Scientist: The target is the lasso peptide biosynthesis B2 protein from Actinomycetes: MIAVGAARLLSGLKPVKVCAVLAFLRRGARPATEGQVLDARRAIVSASLRCAGLACLQRSLAVALLCRSRGVWPTWCTGVRTSPFDAHAWVEVAGKPVGEPYPADHYRKILTVPPLSEDR

The starting binder is a nanobody: EVQLVESGGGLVQPGGSLTLSCAASGSTFSLLSLAWYRQAPGKKRELVAGITFLDYIKYMDSVKGRFTISRDNAKNSVYLQMNSLRAEDTAVYYCAAVDSSGPPTEYWGQGTLVTVSS

Where do they meet?

Colleague: Numbering sequentially along each chain, without an antibody scheme, the binder's CDR2 loop lies against a largely nonpolar target surface including Cys56, Leu57, Val80, Ala87 and Ile110. CDR3 and nearby residues meet the target's Pro84, Phe85 and Asp86. All structures and outcomes here are computed predictions, with no laboratory measurement behind them.

Scientist: After mutating Ser33 to His in CDR1, how well does the nanobody bind?

Colleague: Ser33 grazes the target's Phe85, Asp86 and Ala87. The variant is predicted to bind about as well, so the start remains the running best. Histidine rests against all three, but the pose shifts and CDR2 loses some contacts, perhaps cancelling any benefit.

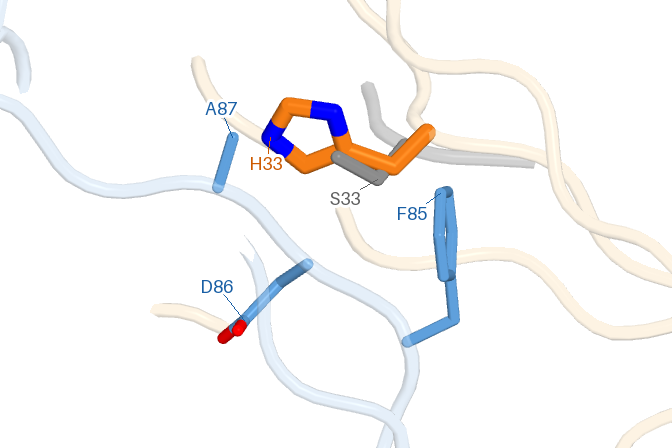
Ser33 to His, with the old side chain gray, the new one orange, and target Phe85, Asp86 and Ala87 blue. In every panel, a dashed line is a polar contact in that particular model; a bond that most other predictions lack is treated as absent in the text.

Scientist: Could Thr52 to Phe with Ser100 to Leu weaken the interaction?

Colleague: Thr52 in CDR2 touches target Phe85 and Ala87, while Ser100 in CDR3 hydrogen-bonds to target Asp86. Yes, predicted binding falls sharply, and no reliable pose emerges. Crowding or a lost hydrogen bond could be responsible.

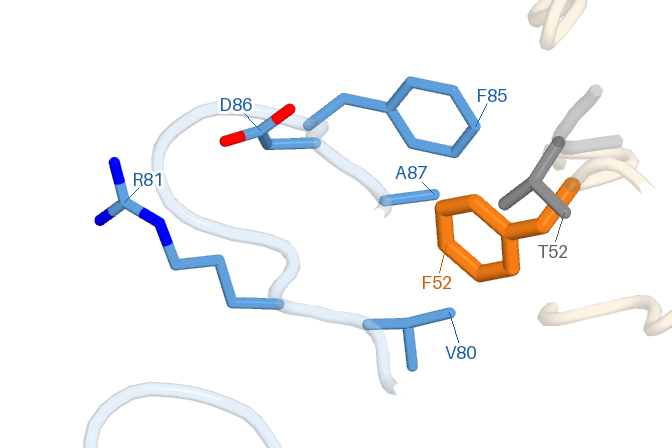
Thr52 to Phe near target Val80, Phe85 and Ala87.

Scientist: Is Leu34 to Trp with Phe53 to Ile a gain, a loss or neutral?

Colleague: Leu34 in CDR1 brushes target Phe85, and Phe53 in CDR2 sits against target Cys56 and Ala87. It is a predicted loss. The binder's placement becomes uncertain, and neither mutation can be singled out.

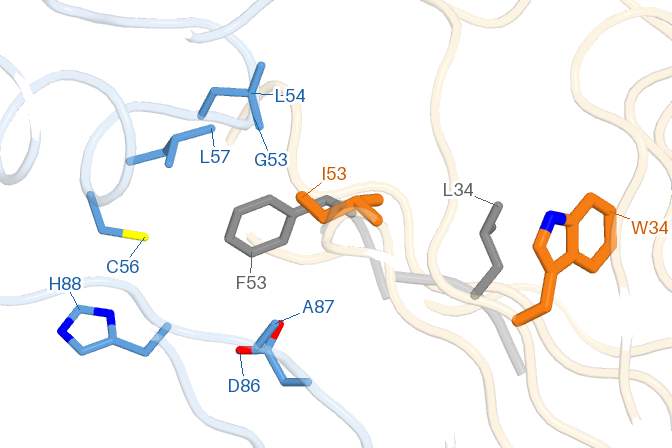
Phe53 to Ile and Leu34 to Trp, with target Cys56, Leu57 and Ala87.

Scientist: Could Phe53 to His with Asp55 to Tyr cost the binder some grip?

Colleague: Phe53 has those same partners, while Asp55, also in CDR2, has no steady one. Yes, the modelled grip loosens. There is no dependable pose, though a more polar ring may suit this nonpolar spot poorly.

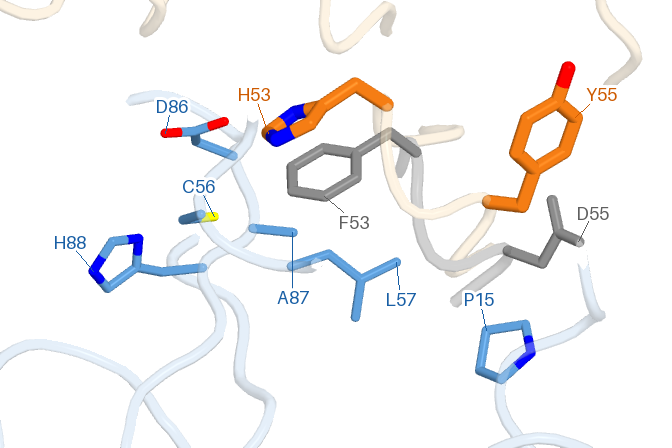
Phe53 to His and Asp55 to Tyr, with target Pro15, Cys56 and Ala87.

Scientist: Should I prioritize Thr52 to Asn with Val98 to Thr?

Colleague: Thr52 meets target Phe85 and Ala87, and Val98 in CDR3 meets target Pro84 and Asp86. No, expected binding falls. Both mutations add polarity, but without a trustworthy pose the cause stays open.

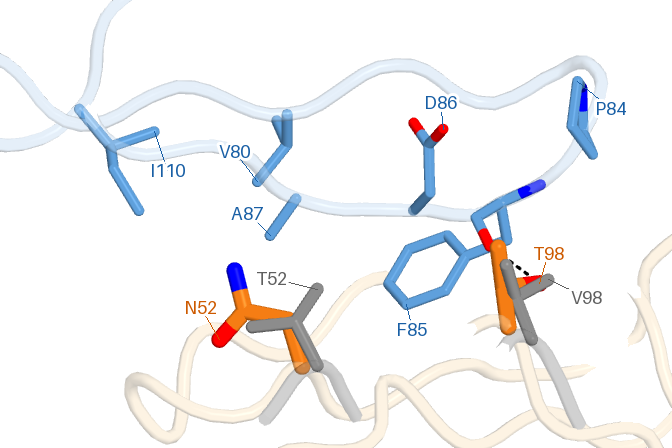
Thr52 to Asn and Val98 to Thr, with target Pro84, Phe85, Asp86 and Ala87.

Scientist: What's the likely effect of Leu54 to Phe in CDR2?

Colleague: Leu54 touches target Leu57, Thr78 and Ala87. A gain is predicted, and this variant becomes the running best. The ring leaves Leu57, keeps the other two and reaches target Pro15, Gly79, Val80, Ile110 and Leu111. It probably fits this hydrophobic patch better than leucine does.

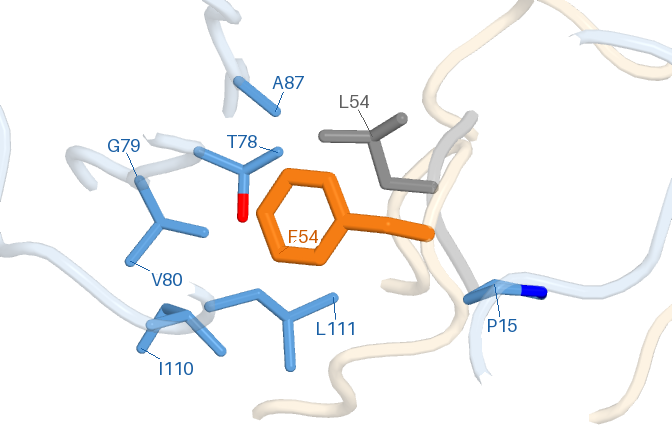
Leu54 to Phe among target Pro15, Thr78, Val80, Ile110 and Leu111.

Scientist: After Ala35 to Met and Phe53 to His, how well does that design bind?

Colleague: Ala35 in CDR1 touches target Phe85, and Phe53 now nestles among target Cys56, Leu57, Ala87, His88 and Ala89. Predicted binding is far weaker, with no settled pose. Added bulk or the more polar ring could contribute.

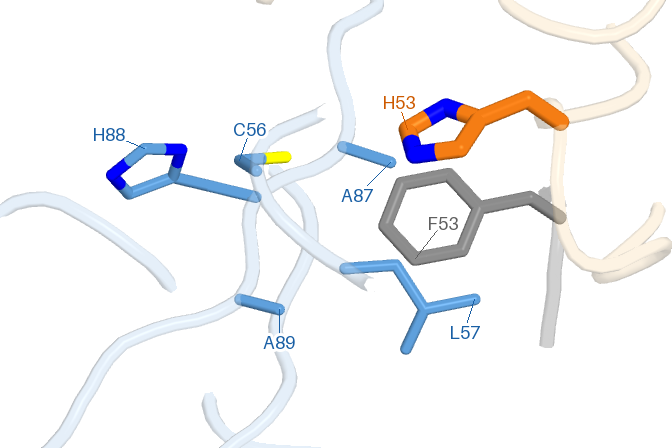
Phe53 to His beside target Cys56, Leu57 and His88.

Scientist: Could Leu31 to Asp in CDR1 weaken the interaction?

Colleague: Leu31 only skims target Ser11, Ala55, Leu57 and Gln58. Weakening is unlikely, as computed binding stays similar, and the running best stands. Aspartate rests on Ala55, suggesting this position needn't be hydrophobic.

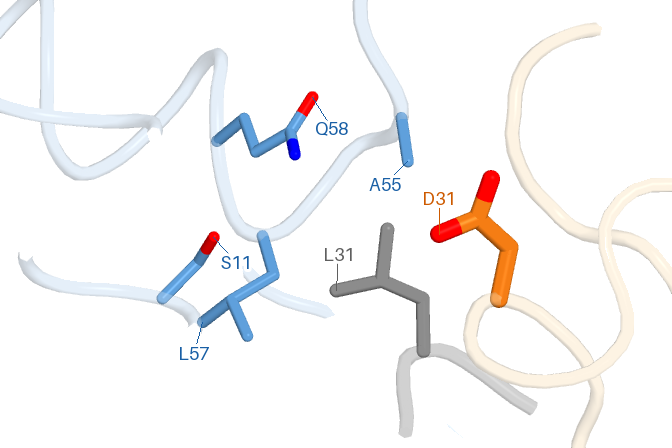
Leu31 to Asp near target Ser11, Ala55, Leu57 and Gln58.

Scientist: How would you label Leu31 to Ile, starting from those same light contacts?

Colleague: Neutral in the prediction, so leucine stays. Isoleucine also settles against target Ala55, and its similar size probably disturbs little.

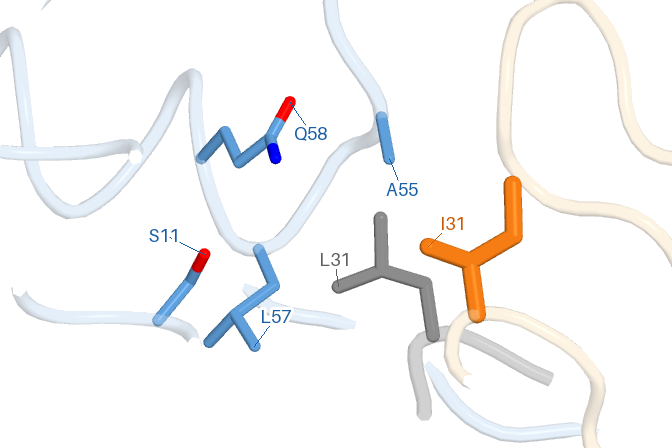
Leu31 to Ile near target Ser11, Ala55, Leu57 and Gln58.

Scientist: Could Leu31 to Asp with Phe54 to Leu cost some grip?

Colleague: Leu31 touches lightly, while Phe54 spans the patch from target Pro15 to Leu111. Yes, the predicted grip loosens. Asp31 has no steady partner, and Leu54 reaches only target Leu57 and Ala87. Since Asp31 alone is neutral, the change at 54 is the likelier cause.

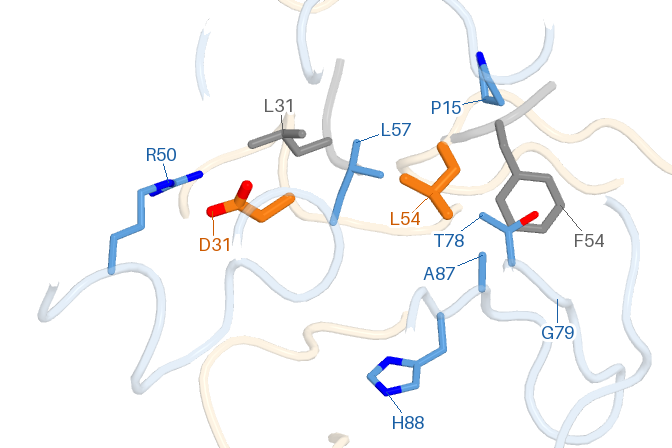
Phe54 to Leu and Leu31 to Asp, with target Pro15, Leu57, Thr78 and Ala87.

Scientist: Does Thr52 to Asn with Phe54 to Leu deserve priority?

Colleague: Thr52 lies against target Phe85 and Ala87, and Phe54 covers its patch. No, modelled binding drops. Asn52 keeps threonine's partners, while Leu54 retains just target Thr78, Ala87 and Ile110. Leucine may again fit less well, though asparagine could contribute.

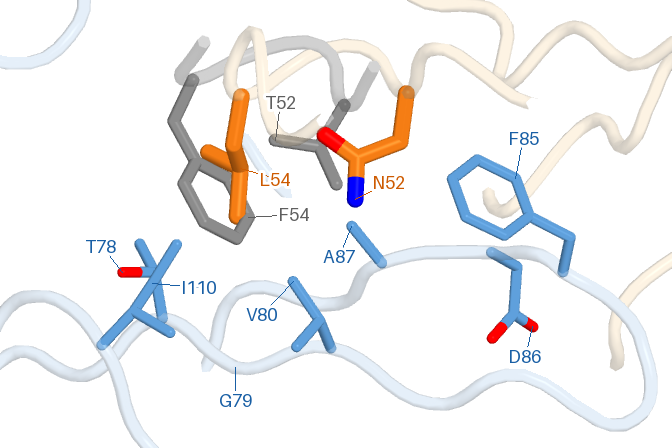
Phe54 to Leu and Thr52 to Asn, with target Thr78, Phe85, Ala87 and Ile110.

Scientist: What should I expect from Phe54 to Ile on that patch?

Colleague: No real change in predicted binding, and phenylalanine stays. Isoleucine touches target Thr78, Ala87 and Ile110, just as leucine does in the previous variant, so the contacts don't explain why it is tolerated.

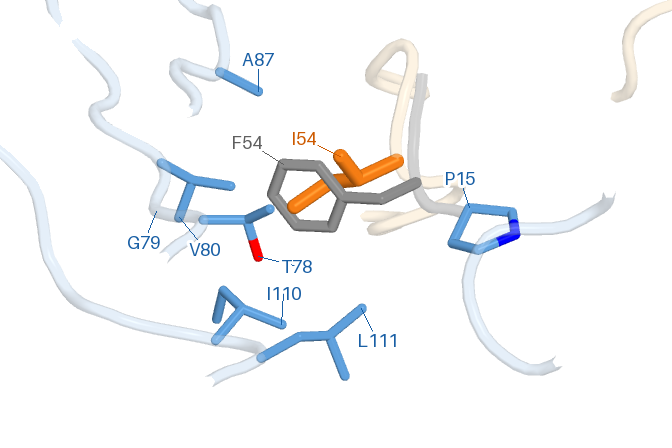
Phe54 to Ile beside target Thr78, Ala87 and Ile110.

Scientist: With Ser33 to Trp and Phe54 to Tyr, how well does it bind?

Colleague: Ser33 grazes target Phe85 and Ala87, and Phe54 occupies the hydrophobic patch. The variant is expected to bind far less well, and its placement is unresolved. Tryptophan may be too large, or tyrosine's hydroxyl costly to bury.

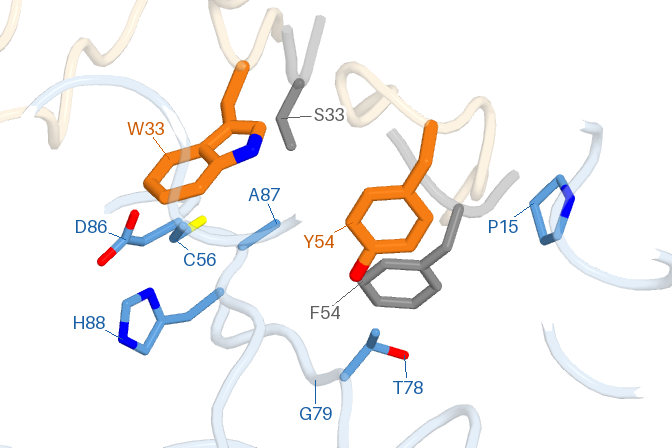
Phe54 to Tyr and Ser33 to Trp, with target Pro15, Thr78, Asp86 and Ala87.

Scientist: Could Ile51 to Val with Val98 to Gly weaken the interaction?

Colleague: Ile51 in CDR2 brushes target Phe85, and Val98 touches target Asp86. Unlikely; predicted binding strengthens, and both mutations enter the running best. Val51 still brushes Phe85, while Gly98 has no steady contact. The pose shifts, bringing binder Pro103 onto target Asp86 and binder Pro104 onto Phe85, though binder Tyr37 loses a hydrogen bond and Glu106 leaves target Pro84. Repositioning may help, but neither mutation is isolated.

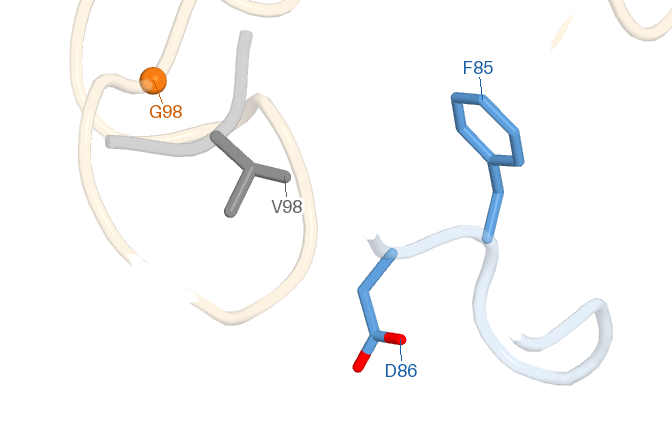
Val98 to Gly beside target Phe85 and Asp86.

Scientist: Gain, loss or neutral for Gly98 to Val with Glu106 to Arg?

Colleague: Neither CDR3 residue currently has a steady target contact. It is a predicted gain, and becomes the running best. Val98 grazes target Phe85 and Asp86, while Arg106 lies against target Pro84 and hydrogen-bonds to Phe85's backbone. Binder Tyr37 regains its bond to that backbone too. Arginine's reach and hydrogen-bond donors plausibly help, although valine's return may also matter.

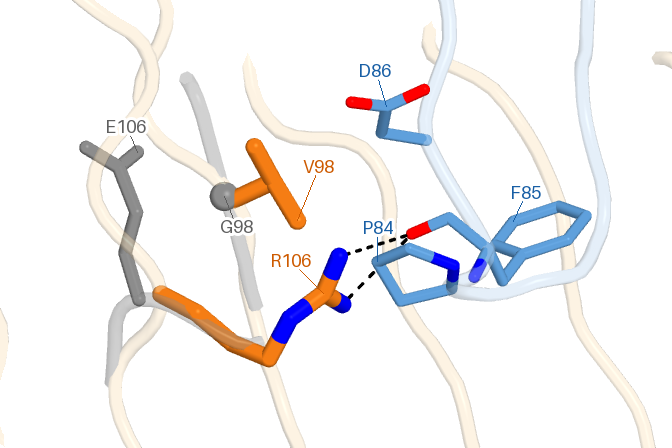
Glu106 to Arg and Gly98 to Val near target Pro84, Phe85 and Asp86, with the old binder laid onto the new pose.

Scientist: Could Phe53 to Val loosen the binder's hold?

Colleague: Phe53 contacts target Cys56, Leu57, Ala87, His88 and Ala89. Yes, the computed hold loosens greatly, leaving no reliable pose. Valine is probably too short to fill the ring's space.

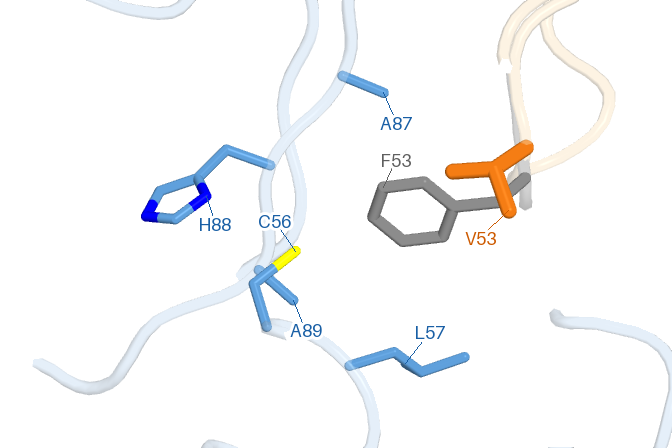
Phe53 to Val among target Cys56, Leu57, Ala87, His88 and Ala89.

Scientist: Should I prioritize Leu31 to Phe with Tyr56 to Asp?

Colleague: Leu31 now rests on target Ala55. Tyr56 in CDR2 lies against target Val80 and Ile110 and hydrogen-bonds to target Arg108. No, predicted binding falls steeply. Phe31 merely skims target Ser11 and Gln58, and Asp56 keeps only Ile110. Losing tyrosine's contacts may hurt, as may the larger residue at 31.

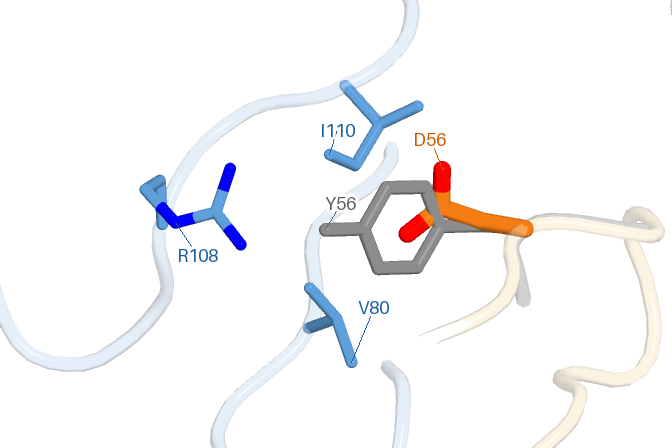
Tyr56 to Asp beside target Val80, Arg108 and Ile110.

Scientist: What's the likely effect of Leu31 to Trp?

Colleague: Leu31 again starts against target Ala55. A large loss is predicted, even though tryptophan touches target Ser11, Ala55 and Gln58. Those contacts don't explain it, but the earlier tolerance of aspartate and isoleucine suggests a size limit.

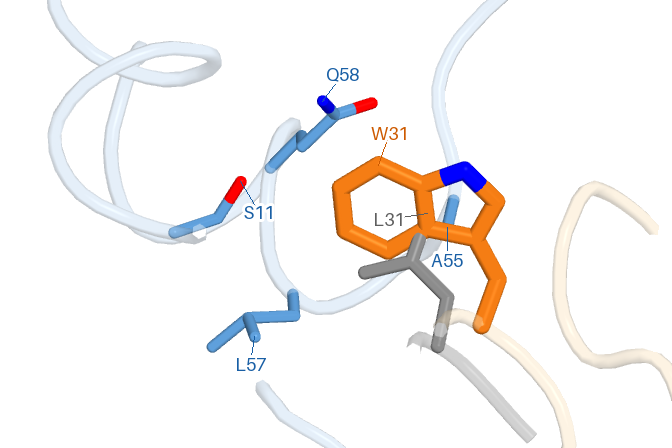
Leu31 to Trp near target Ser11, Ala55, Leu57 and Gln58.

Scientist: Which design comes out best overall?

Colleague: The one carrying Ile51 to Val, Leu54 to Phe and Glu106 to Arg, with Val98 restored. It has a confidently modelled interface and is predicted to bind far better than the start: EVQLVESGGGLVQPGGSLTLSCAASGSTFSLLSLAWYRQAPGKKRELVAGVTFFDYIKYMDSVKGRFTISRDNAKNSVYLQMNSLRAEDTAVYYCAAVDSSGPPTRYWGQGTLVTVSS

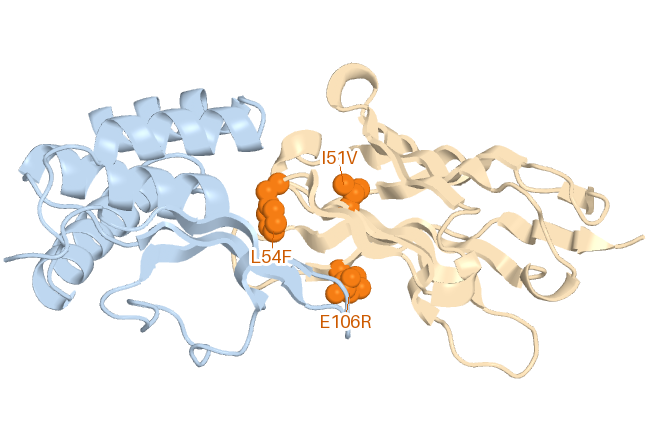
The final complex, with the target pale blue, the binder pale orange and side chains that differ from the start as orange spheres.

Scientist: So what does this target want from a binder?

Colleague: The predictions favor an aromatic CDR2 core: Phe53 against target Cys56, Leu57 and Ala87 through Ala89; Phe54 across the patch around target Thr78 and Ile110; and Tyr56 combining nonpolar contact with a hydrogen bond to target Arg108. Isoleucine serves about as well at 54, and leucine less well. Alongside, the favored design uses Thr52 and framework Leu47 against target Phe85, with Tyr37 and Arg106 hydrogen-bonding to its backbone.

They argue against shrinking binder Phe53 to valine or placing a bulky ring at 31, where modest side chains suffice. Phenylalanine at 52, tryptophan at 33, methionine at 35, histidine at 53 and aspartate at 56 also look risky, though that evidence comes only from paired mutations.